Q: The target is a serine aminopeptidase S33 domain-containing protein, and the binder is a 77-residue minibinder.

Target sequence: MRDDQSTPVRTERLSVPVGSETVVGTVWLPAQEPSGVVVVHPATATPERFYRAFAEHVVGRGLAAVTYDYRGTGRSGDPREHRHLRMRDWMDGDVPAVAAWTRARFPDLPVTAVGHSIGGHAMVLGNGLEGLDRFAVVSSHVADTRTVTPTKEKVRVAAMLHVVGPTISRALGYMPGKKLGIGEDMPAAAMLEWGTWARHRGYFFDDPSMDAPARAASVTQDVLALGASDDSWASPAQMKALTTRLTSATVEHRTYTPEQLGVARIGHHGLLRRSVGGNVWPELVDWLTAPRS

Starting design: MDEEAFFREIEELRREQERMEKLDEERADRIARKLVELARKYVGDGFKELILAIMRSMGGKPNEELRDALLRHLRES

Backbone model:
């Protein structure tokens, strides 16, 4: 007899206004009162459904989880109708809006967050941190194309981010990421901004309009930076290039190898995929729920 | 020198395409020719596999012109 009582995960739709647009996501709830909340800020072009297994693990630990799609992606809108949305609009708009909504929904619970790639960038820039003692970033990096290895991957990434993606996005008004193998479809302006930052040695730290050095220096939380040794985008060195900017925070780095996890490859997404990184999740959640140092 | 040359050449291609918002057959052909040339020059053995990986991502309506141009120039290399 299969008994649904042994898997009592409830979900609620999340709908958060951001200007005239809307972020859509999911609140994942345990059967009993949650003891806290983990917000998952997604990676570029990564759909909410990718994080389902991690959200279920969080719920299994007695916590609520929040997942969502950035505006103009997935359930949060059609990128063709949101051509103007840039990566900074997600980081400065969507991330803090979802964080604020979460605090309002759970006013008496501790809240923490995991940011995957751009989701971690948003928090490094000071977004979504009100009321948080600590947060984790997963595979968040300074993503200058020149730092990508090996040579074949560097050429592929440069071709895609510097030329192919921008050209297609200008022609179509959106980036067909699924067809190009870089994830979900996204707004044209987000692809163009990603390409612009990827050409800078300091990524968005070399974009004066971002005020990124000052913003990163103001972060005071405890930060855990999780990475994979085989991540061509977020190597340990590229993650350290990001986290050295957190001059007022306490930062811990953890790097996993495929051998340590018993898999052939981790890559940019593997630490949050059950079949690859699932064995890391108990210690990640333990860290997220520990008292501030 | 090799990496500097590559990034100089890719930047020239980027600048050429930056002012153009329309992807037609002629533009797709120019982009494809240069990308195949760069892959061959800087990747060497394995450049065809790289181009094929790029093309696998470009199926469907929005990418057909660039995909078809890549196939033409890959065959000629």
């Amino acid at each position: 007899m299969r008994d649904d009582q042994s898997t009592p995960v409830r979900t609620e739709r999340l709908s958060v206004p951001v200007g005239s647009e809307t972020v859509v996501g999911t609140v994942w709830l345990p059967a009993q009162e949650p003891s806290g909340v983990v917000v998952v800020h997604p990676a570029t072009a990564t759909p909410e459904r990718f994080y389902r297994a991690f959200a279920e693990h969080v719920v299994g630990r007695g916590l609520a989880a929040v997942t969502y799609d950035y505006r103009g992606t997935g359930r949060s809108g059609d990128p063709r109708e949101h051509r103007h949305l840039r990566m900074r609009d997600w980081m400065d708009g969507d991330v803090p809006a979802v964080a604020a909504w979460t605090r309002a929904r759970f006013p008496d619970l501790p809240v923490t967050a995991v940011g995957h790639s751009i989701g971690g960038h948003a928090m490094v820039l000071g977004n979504g941190l009100e009321g948080l003692d600590r947060f984790a970033v997963v595979s968040s990096h300074v993503a200058d194309t020149r730092t990508v290895t090996p040579t074949k991957e560097k050429v592929r990434v440069a071709a895609m981010l510097h030329v192919v993606g921008p050209t297609i996005s200008r022609a179509l008004g959106y980036m067909p990421g699924k067809k190009l193998g870089i994830g979900e479809d996204m707004p044209a302006a987000a692809m163009l901004e990603w390409g612009t930052w990827a050409r800078h040695r300091g990524y968005f730290f070399d974009d004066p309009s971002m005020d990124a050095p000052a913003r990163a220096a103001s972060v005071t939380q405890d930060v855990l930076a999780l990475g994979a040794s085989d991540d061509s985008w977020a190597s340990p060195a590229q993650m350290k290039a990001l986290t050295t900017r957190l001059t007022s925070a306490t930062v811990e780095h953890r790097t996993y190898t495929p051998e340590q996890l018993g898999v052939a490859r981790i890559g940019h997404h593997g630490l949050l995929r059950r079949s690859v990184g699932g064995n890391v999740w108990p210690e990640l959640v333990d860290w997220l729920t520990a008292p501030r140092s | 020198m090799d990496e500097e040359a590559f990034f100089r050449e890719i930047e020239e291609l980027r600048r050429e395409q930056e002012r153009m918002e329309k992807l037609d057959e002629e533009r797709a052909d120019r982009i494809a020719r240069k990308l195949v040339e760069l892959a061959r020059k800087y990747v060497g053995d394995g450049f065809k596999e790289l181009i094929l990986a790029i093309m696998r991502s470009m199926g469907g309506k929005p990418n057909e012109e660039l995909r078809d141009a890549l196939l033409r120039h890959l065959r000629e290399s």

How does this design sit on the target?

A: It lies against a mostly helical patch. On binder helix 1, F6, F7, I10 and L13 cover a surface that includes target V155, A158, H162 and V163, while binder E3 and E11 form salt bridges with target K154 and R199, respectively. Helices 2 to 4 add further packing, and the binder loop carrying S57 and M58 hydrogen-bonds to the target backbone around K179. All structures and effects discussed here are computed predictions, plausible but untested by experiment.

Q: What does R14L, in binder helix 1, do?

A: Predicted affinity decreases sharply. Binder R14 rests against target R199 despite their shared positive charge. Leucine removes that repulsion, but the variant has no reliable modelled placement, so its contacts cannot explain the loss.

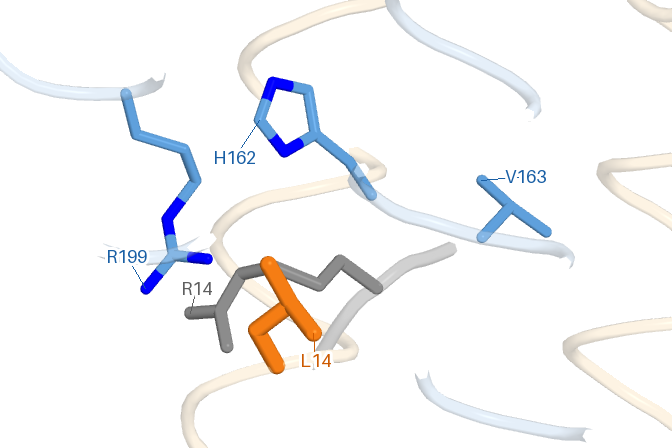
Binder mutation R14L is shown with target H162, V163 and R199, with the old side chain gray, the new one orange and target residues blue. Each close-up shows one of several predicted models, with close polar atoms joined by dashes; the discussion ignores those that don't recur across predictions.

Q: And reversing the charge with R14D?

A: Predicted affinity decreases relative to the start. Aspartate could in principle attract target R199, but it is much shorter than arginine and may not reach. No dependable pose emerges to settle that.

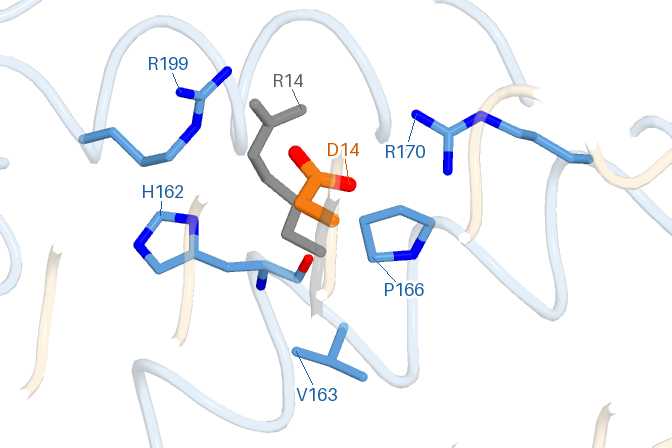
Binder mutation R14D is shown with target H162, V163, P166, R170 and R199.

Q: What about Y42L, in helix 2?

A: It brings a large decrease in predicted affinity. Binder Y42 only grazes target T151, and the variant's position is uncertain. So light a contact hardly explains the result; the ring may instead support the binder's own fold.

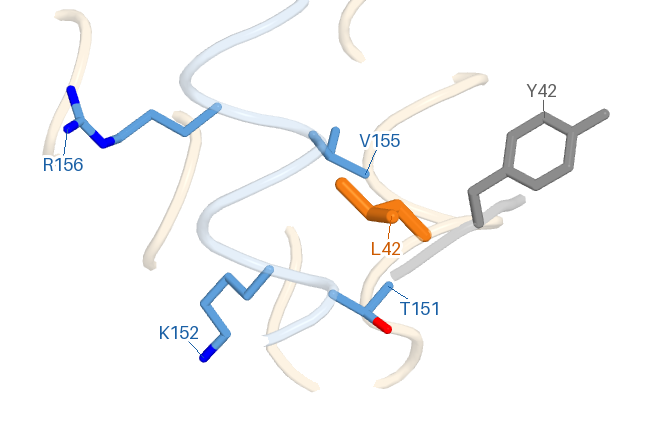
Binder mutation Y42L, laid onto the earlier design's pose, is shown with target T151, K152, V155 and R156.

Q: How does R14M fare?

A: Predicted affinity decreases steeply, and the start remains the running best. Methionine is long and flexible, yet no clear arrangement replaces arginine's packing against target R199. Since both hydrophobic replacements fare worse than aspartate, this position may prefer a polar side chain.

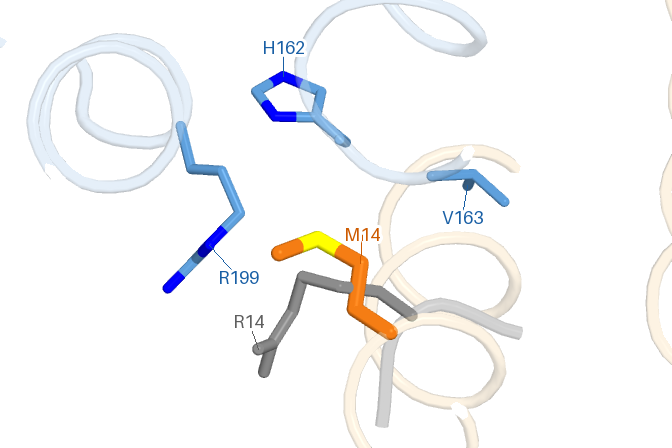
Binder mutation R14M is shown with target H162, V163 and R199.

Q: What happens with E11I and E21K together?

A: The pair greatly decreases predicted affinity. Isoleucine cannot keep binder E11's salt bridge to target R199. Binder E21, in a loop, only brushes target R170 and A171, but lysine there could be repelled by the arginine. The variant cannot be placed reliably, and either mutation could be responsible.

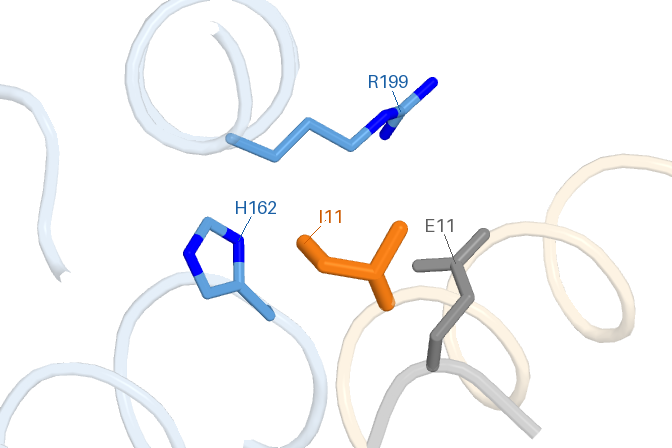
Binder mutation E11I is shown with target H162 and R199.

Q: And E3D, near the start of helix 1?

A: Predicted affinity increases, making this variant the running best. Binder E3 both packs against target K154 and forms a salt bridge with it; D3 keeps just the bridge. Elsewhere, binder M58 gains contact with target V164 and loses its backbone hydrogen bond to target K179. Perhaps the shorter acid holds the charge pair while giving up less flexibility.

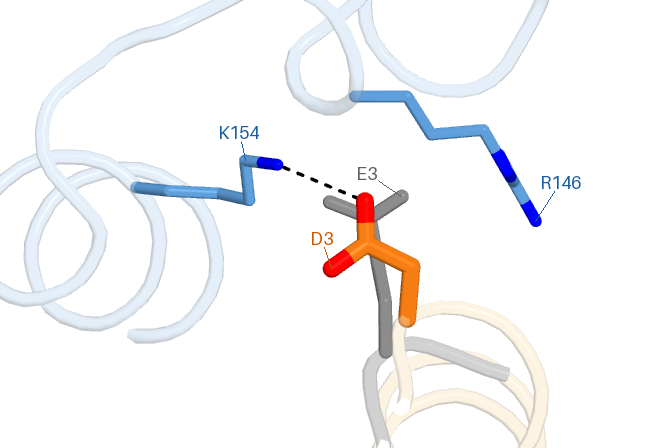
Binder mutation E3D is shown with target R146 and K154.

Q: With D3 carried forward, what do S57H and N63I do?

A: Together they increase predicted affinity, and both are kept. In the binder loop, S57 hydrogen-bonds to and lies against target L180, whereas H57 leans on target K179. In helix 4, binder N63 touches target I168, and I63 extends that contact to target L172 and P176. Binder M58 regains its backbone bond to target K179 but leaves V164, and binder F7 loses target H162. Isoleucine plausibly suits its nonpolar patch better than an amide does, though neither mutation is tested alone.

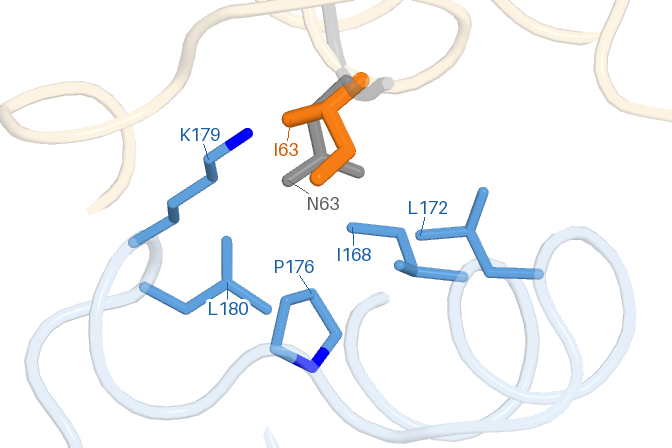
Binder mutation N63I is shown with target I168, L172, P176, K179 and L180.

Q: What does L50V, in helix 3, do?

A: Predicted affinity increases, and V50 joins the running best. Binder L50 contacts target K152, V155 and R156; valine lets go of V155. Salt bridges appear between binder E49 and target K152 and between binder E18 and target R170, while binder A53 meets target R156. The smaller side chain may let its neighbours settle closer to the target.

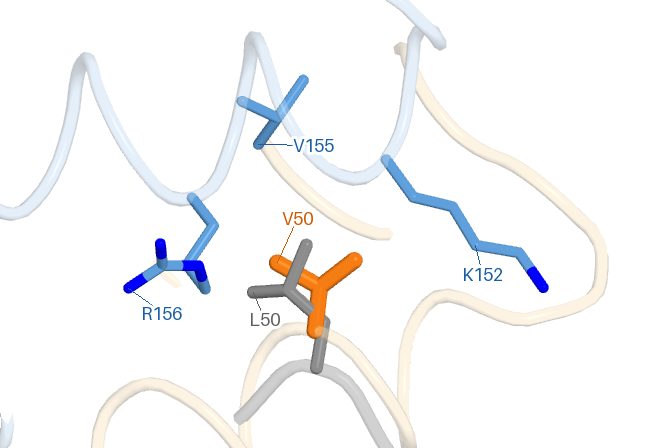
Binder mutation L50V is shown with target K152, V155 and R156.

Q: How about F7E with H57V?

A: There is a large decrease in predicted affinity. In the running best, binder F7 spreads across target T145, R146, K154 and A158, and binder H57 rests on target K179. The variant finds no convincing pose. Glutamate probably cannot replace the ring's packing, even beside positive residues, but H57V may contribute too.

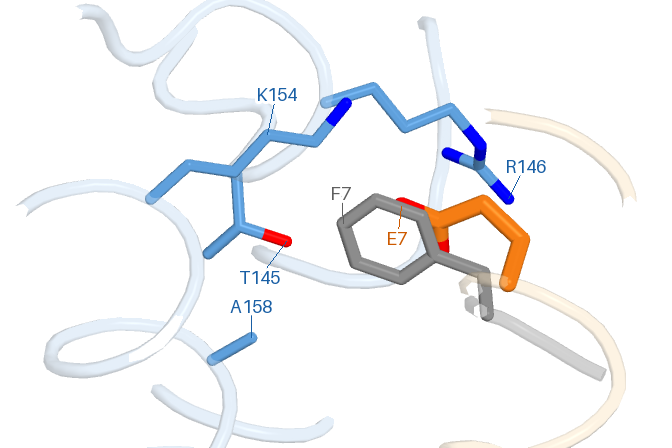
Binder mutation F7E is shown with target T145, R146, K154 and A158.

Q: And F6L with G46R?

A: Predicted affinity decreases markedly. Binder F6 covers target V155 and A158, while binder G46, in a loop, just reaches target K152. Leucine offers less surface, and arginine might strain the loop or repel the lysine. With the new contacts unresolved, these remain guesses, and the effects cannot be separated.

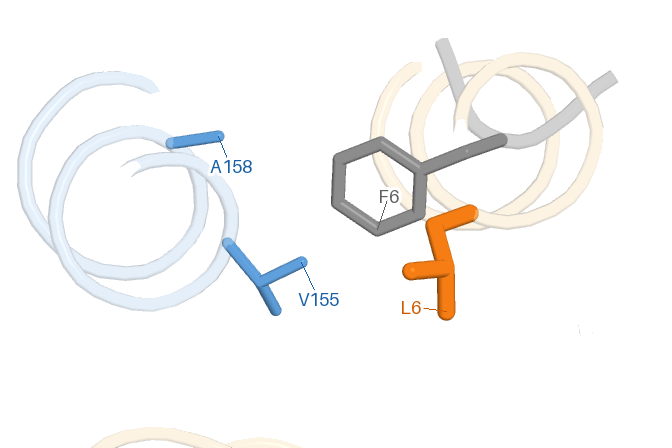
Binder mutation F6L is shown with target V155 and A158.

Q: What comes of M20V?

A: It increases predicted affinity and is carried forward. Binder position 20 lies in the loop after helix 1, where neither methionine nor valine makes lasting contact with the target. The contacts do not explain this gain.

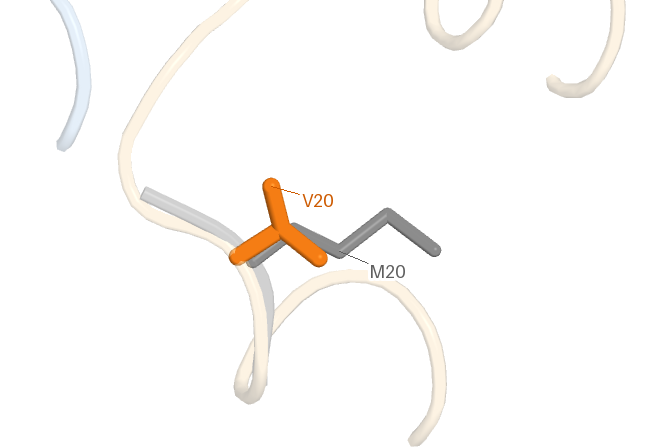
Binder mutation M20V is shown, with no target residue close enough to be drawn.

Q: What about V43L, in helix 2?

A: Predicted affinity decreases, so valine stays. Binder V43 sits against target V155, and leucine reaches target T151 and K152 as well. Touching more of the target does not guarantee a better fit: the extra bulk may crowd this corner.

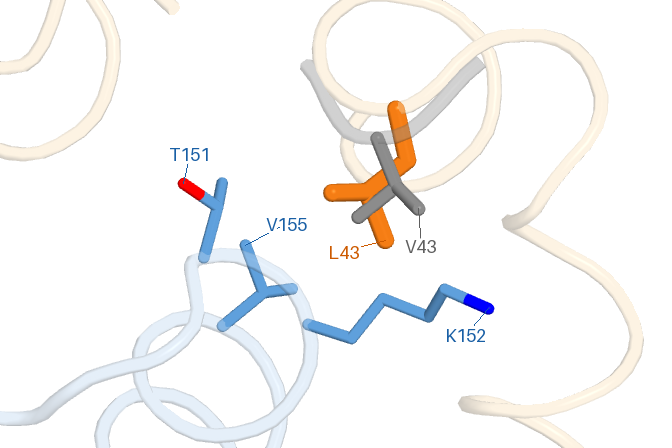
Binder mutation V43L is shown with target T151, K152 and V155.

Q: How does Q17T, in helix 1, turn out?

A: This mutation decreases predicted affinity. Binder Q17 only skims target V163, T167 and R170, whereas threonine hydrogen-bonds to T167 and makes a backbone hydrogen bond with R170. Those gains leave the loss unexplained, though threonine's β-branched side chain is generally less suited to a helix.

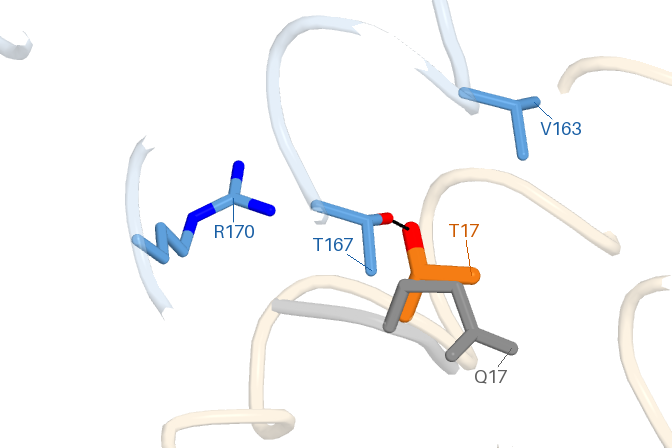
Binder mutation Q17T is shown with target V163, T167 and R170.

Q: And Q17T combined with A53S?

A: Against the running best, predicted affinity decreases. Binder T17 again hydrogen-bonds to target T167. In helix 3, binder A53's packing against target R156 fades to a glancing contact with serine. Binder V43 gains target K152, while binder L35 loses target A159. Q17T is already unfavorable alone, so the share of A53S is unclear.

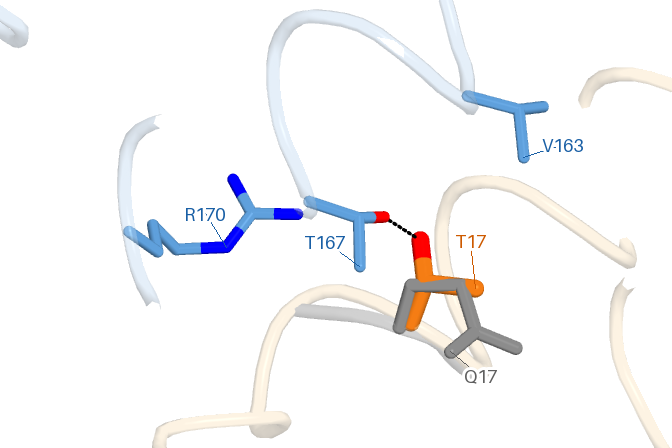
Binder mutation Q17T, from the variant with A53S, is shown with target V163, T167 and R170.

Q: What do F7Q and I54R do?

A: Predicted affinity decreases sharply. Binder F7 here contacts target T145, R146, K154, A158 and H162, and glutamine retains only R146. In helix 3, binder I54 lies against target R156 and M160; arginine instead touches target G181 and brings its positive charge near R156. Binder V43 gains target K152, but binder M1 and L66 lose target V155 and V164, respectively. Lost hydrophobic packing and charge repulsion are both plausible causes, though neither mutation is isolated.

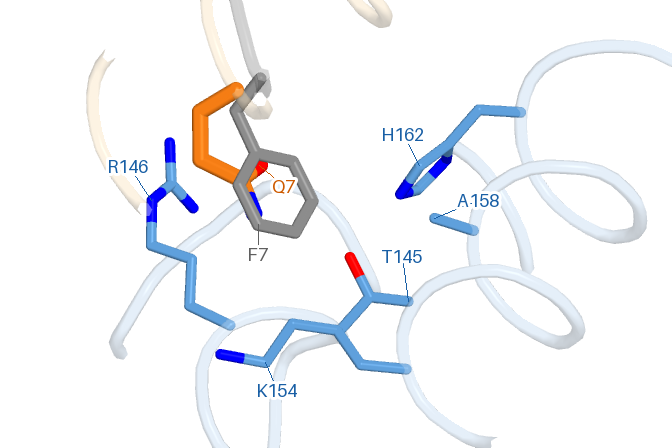
Binder mutation F7Q is shown with target T145, R146, K154, A158 and H162.

Q: Which design is best overall?

A: The one carrying E3D, M20V, L50V, S57H and N63I, which shows a large increase in predicted affinity over the start.

Final design: MDDEAFFREIEELRREQERVEKLDEERADRIARKLVELARKYVGDGFKEVILAIMRHMGGKPIEELRDALLRHLRES

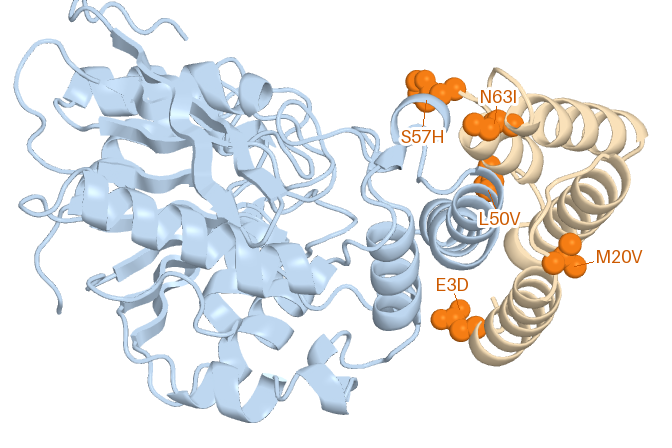
The whole final complex is shown with the target pale blue, the binder pale orange and the side chains that differ from the start as orange spheres.

Q: What does this target want from a binder?

A: The predictions favor a hydrophobic face bordered by acids. Binder F6 and F7 supply aromatic packing around target A158, binder I10 and L13 cover target V163, and binder I54 meets target M160. Binder I63 fits the patch of target I168, L172 and P176, and is favored together with binder H57 beside target K179, where binder M58 makes a backbone hydrogen bond. Around this face, binder D3, E11 and E49 pair with target K154, R199 and K152, respectively.

They also favor valine over leucine at binder positions 43 and 50, and keeping binder R14, Q17, V20 and Y42, whose value is not evident from their contacts. They disfavor hydrophobic replacements for binder R14, and threonine at position 17 despite its hydrogen bonds. On the weaker evidence of paired mutations, they also argue against giving up the binder's phenylalanines at 6 and 7, removing its acid at 11, or adding positive charge opposite this lysine- and arginine-rich surface.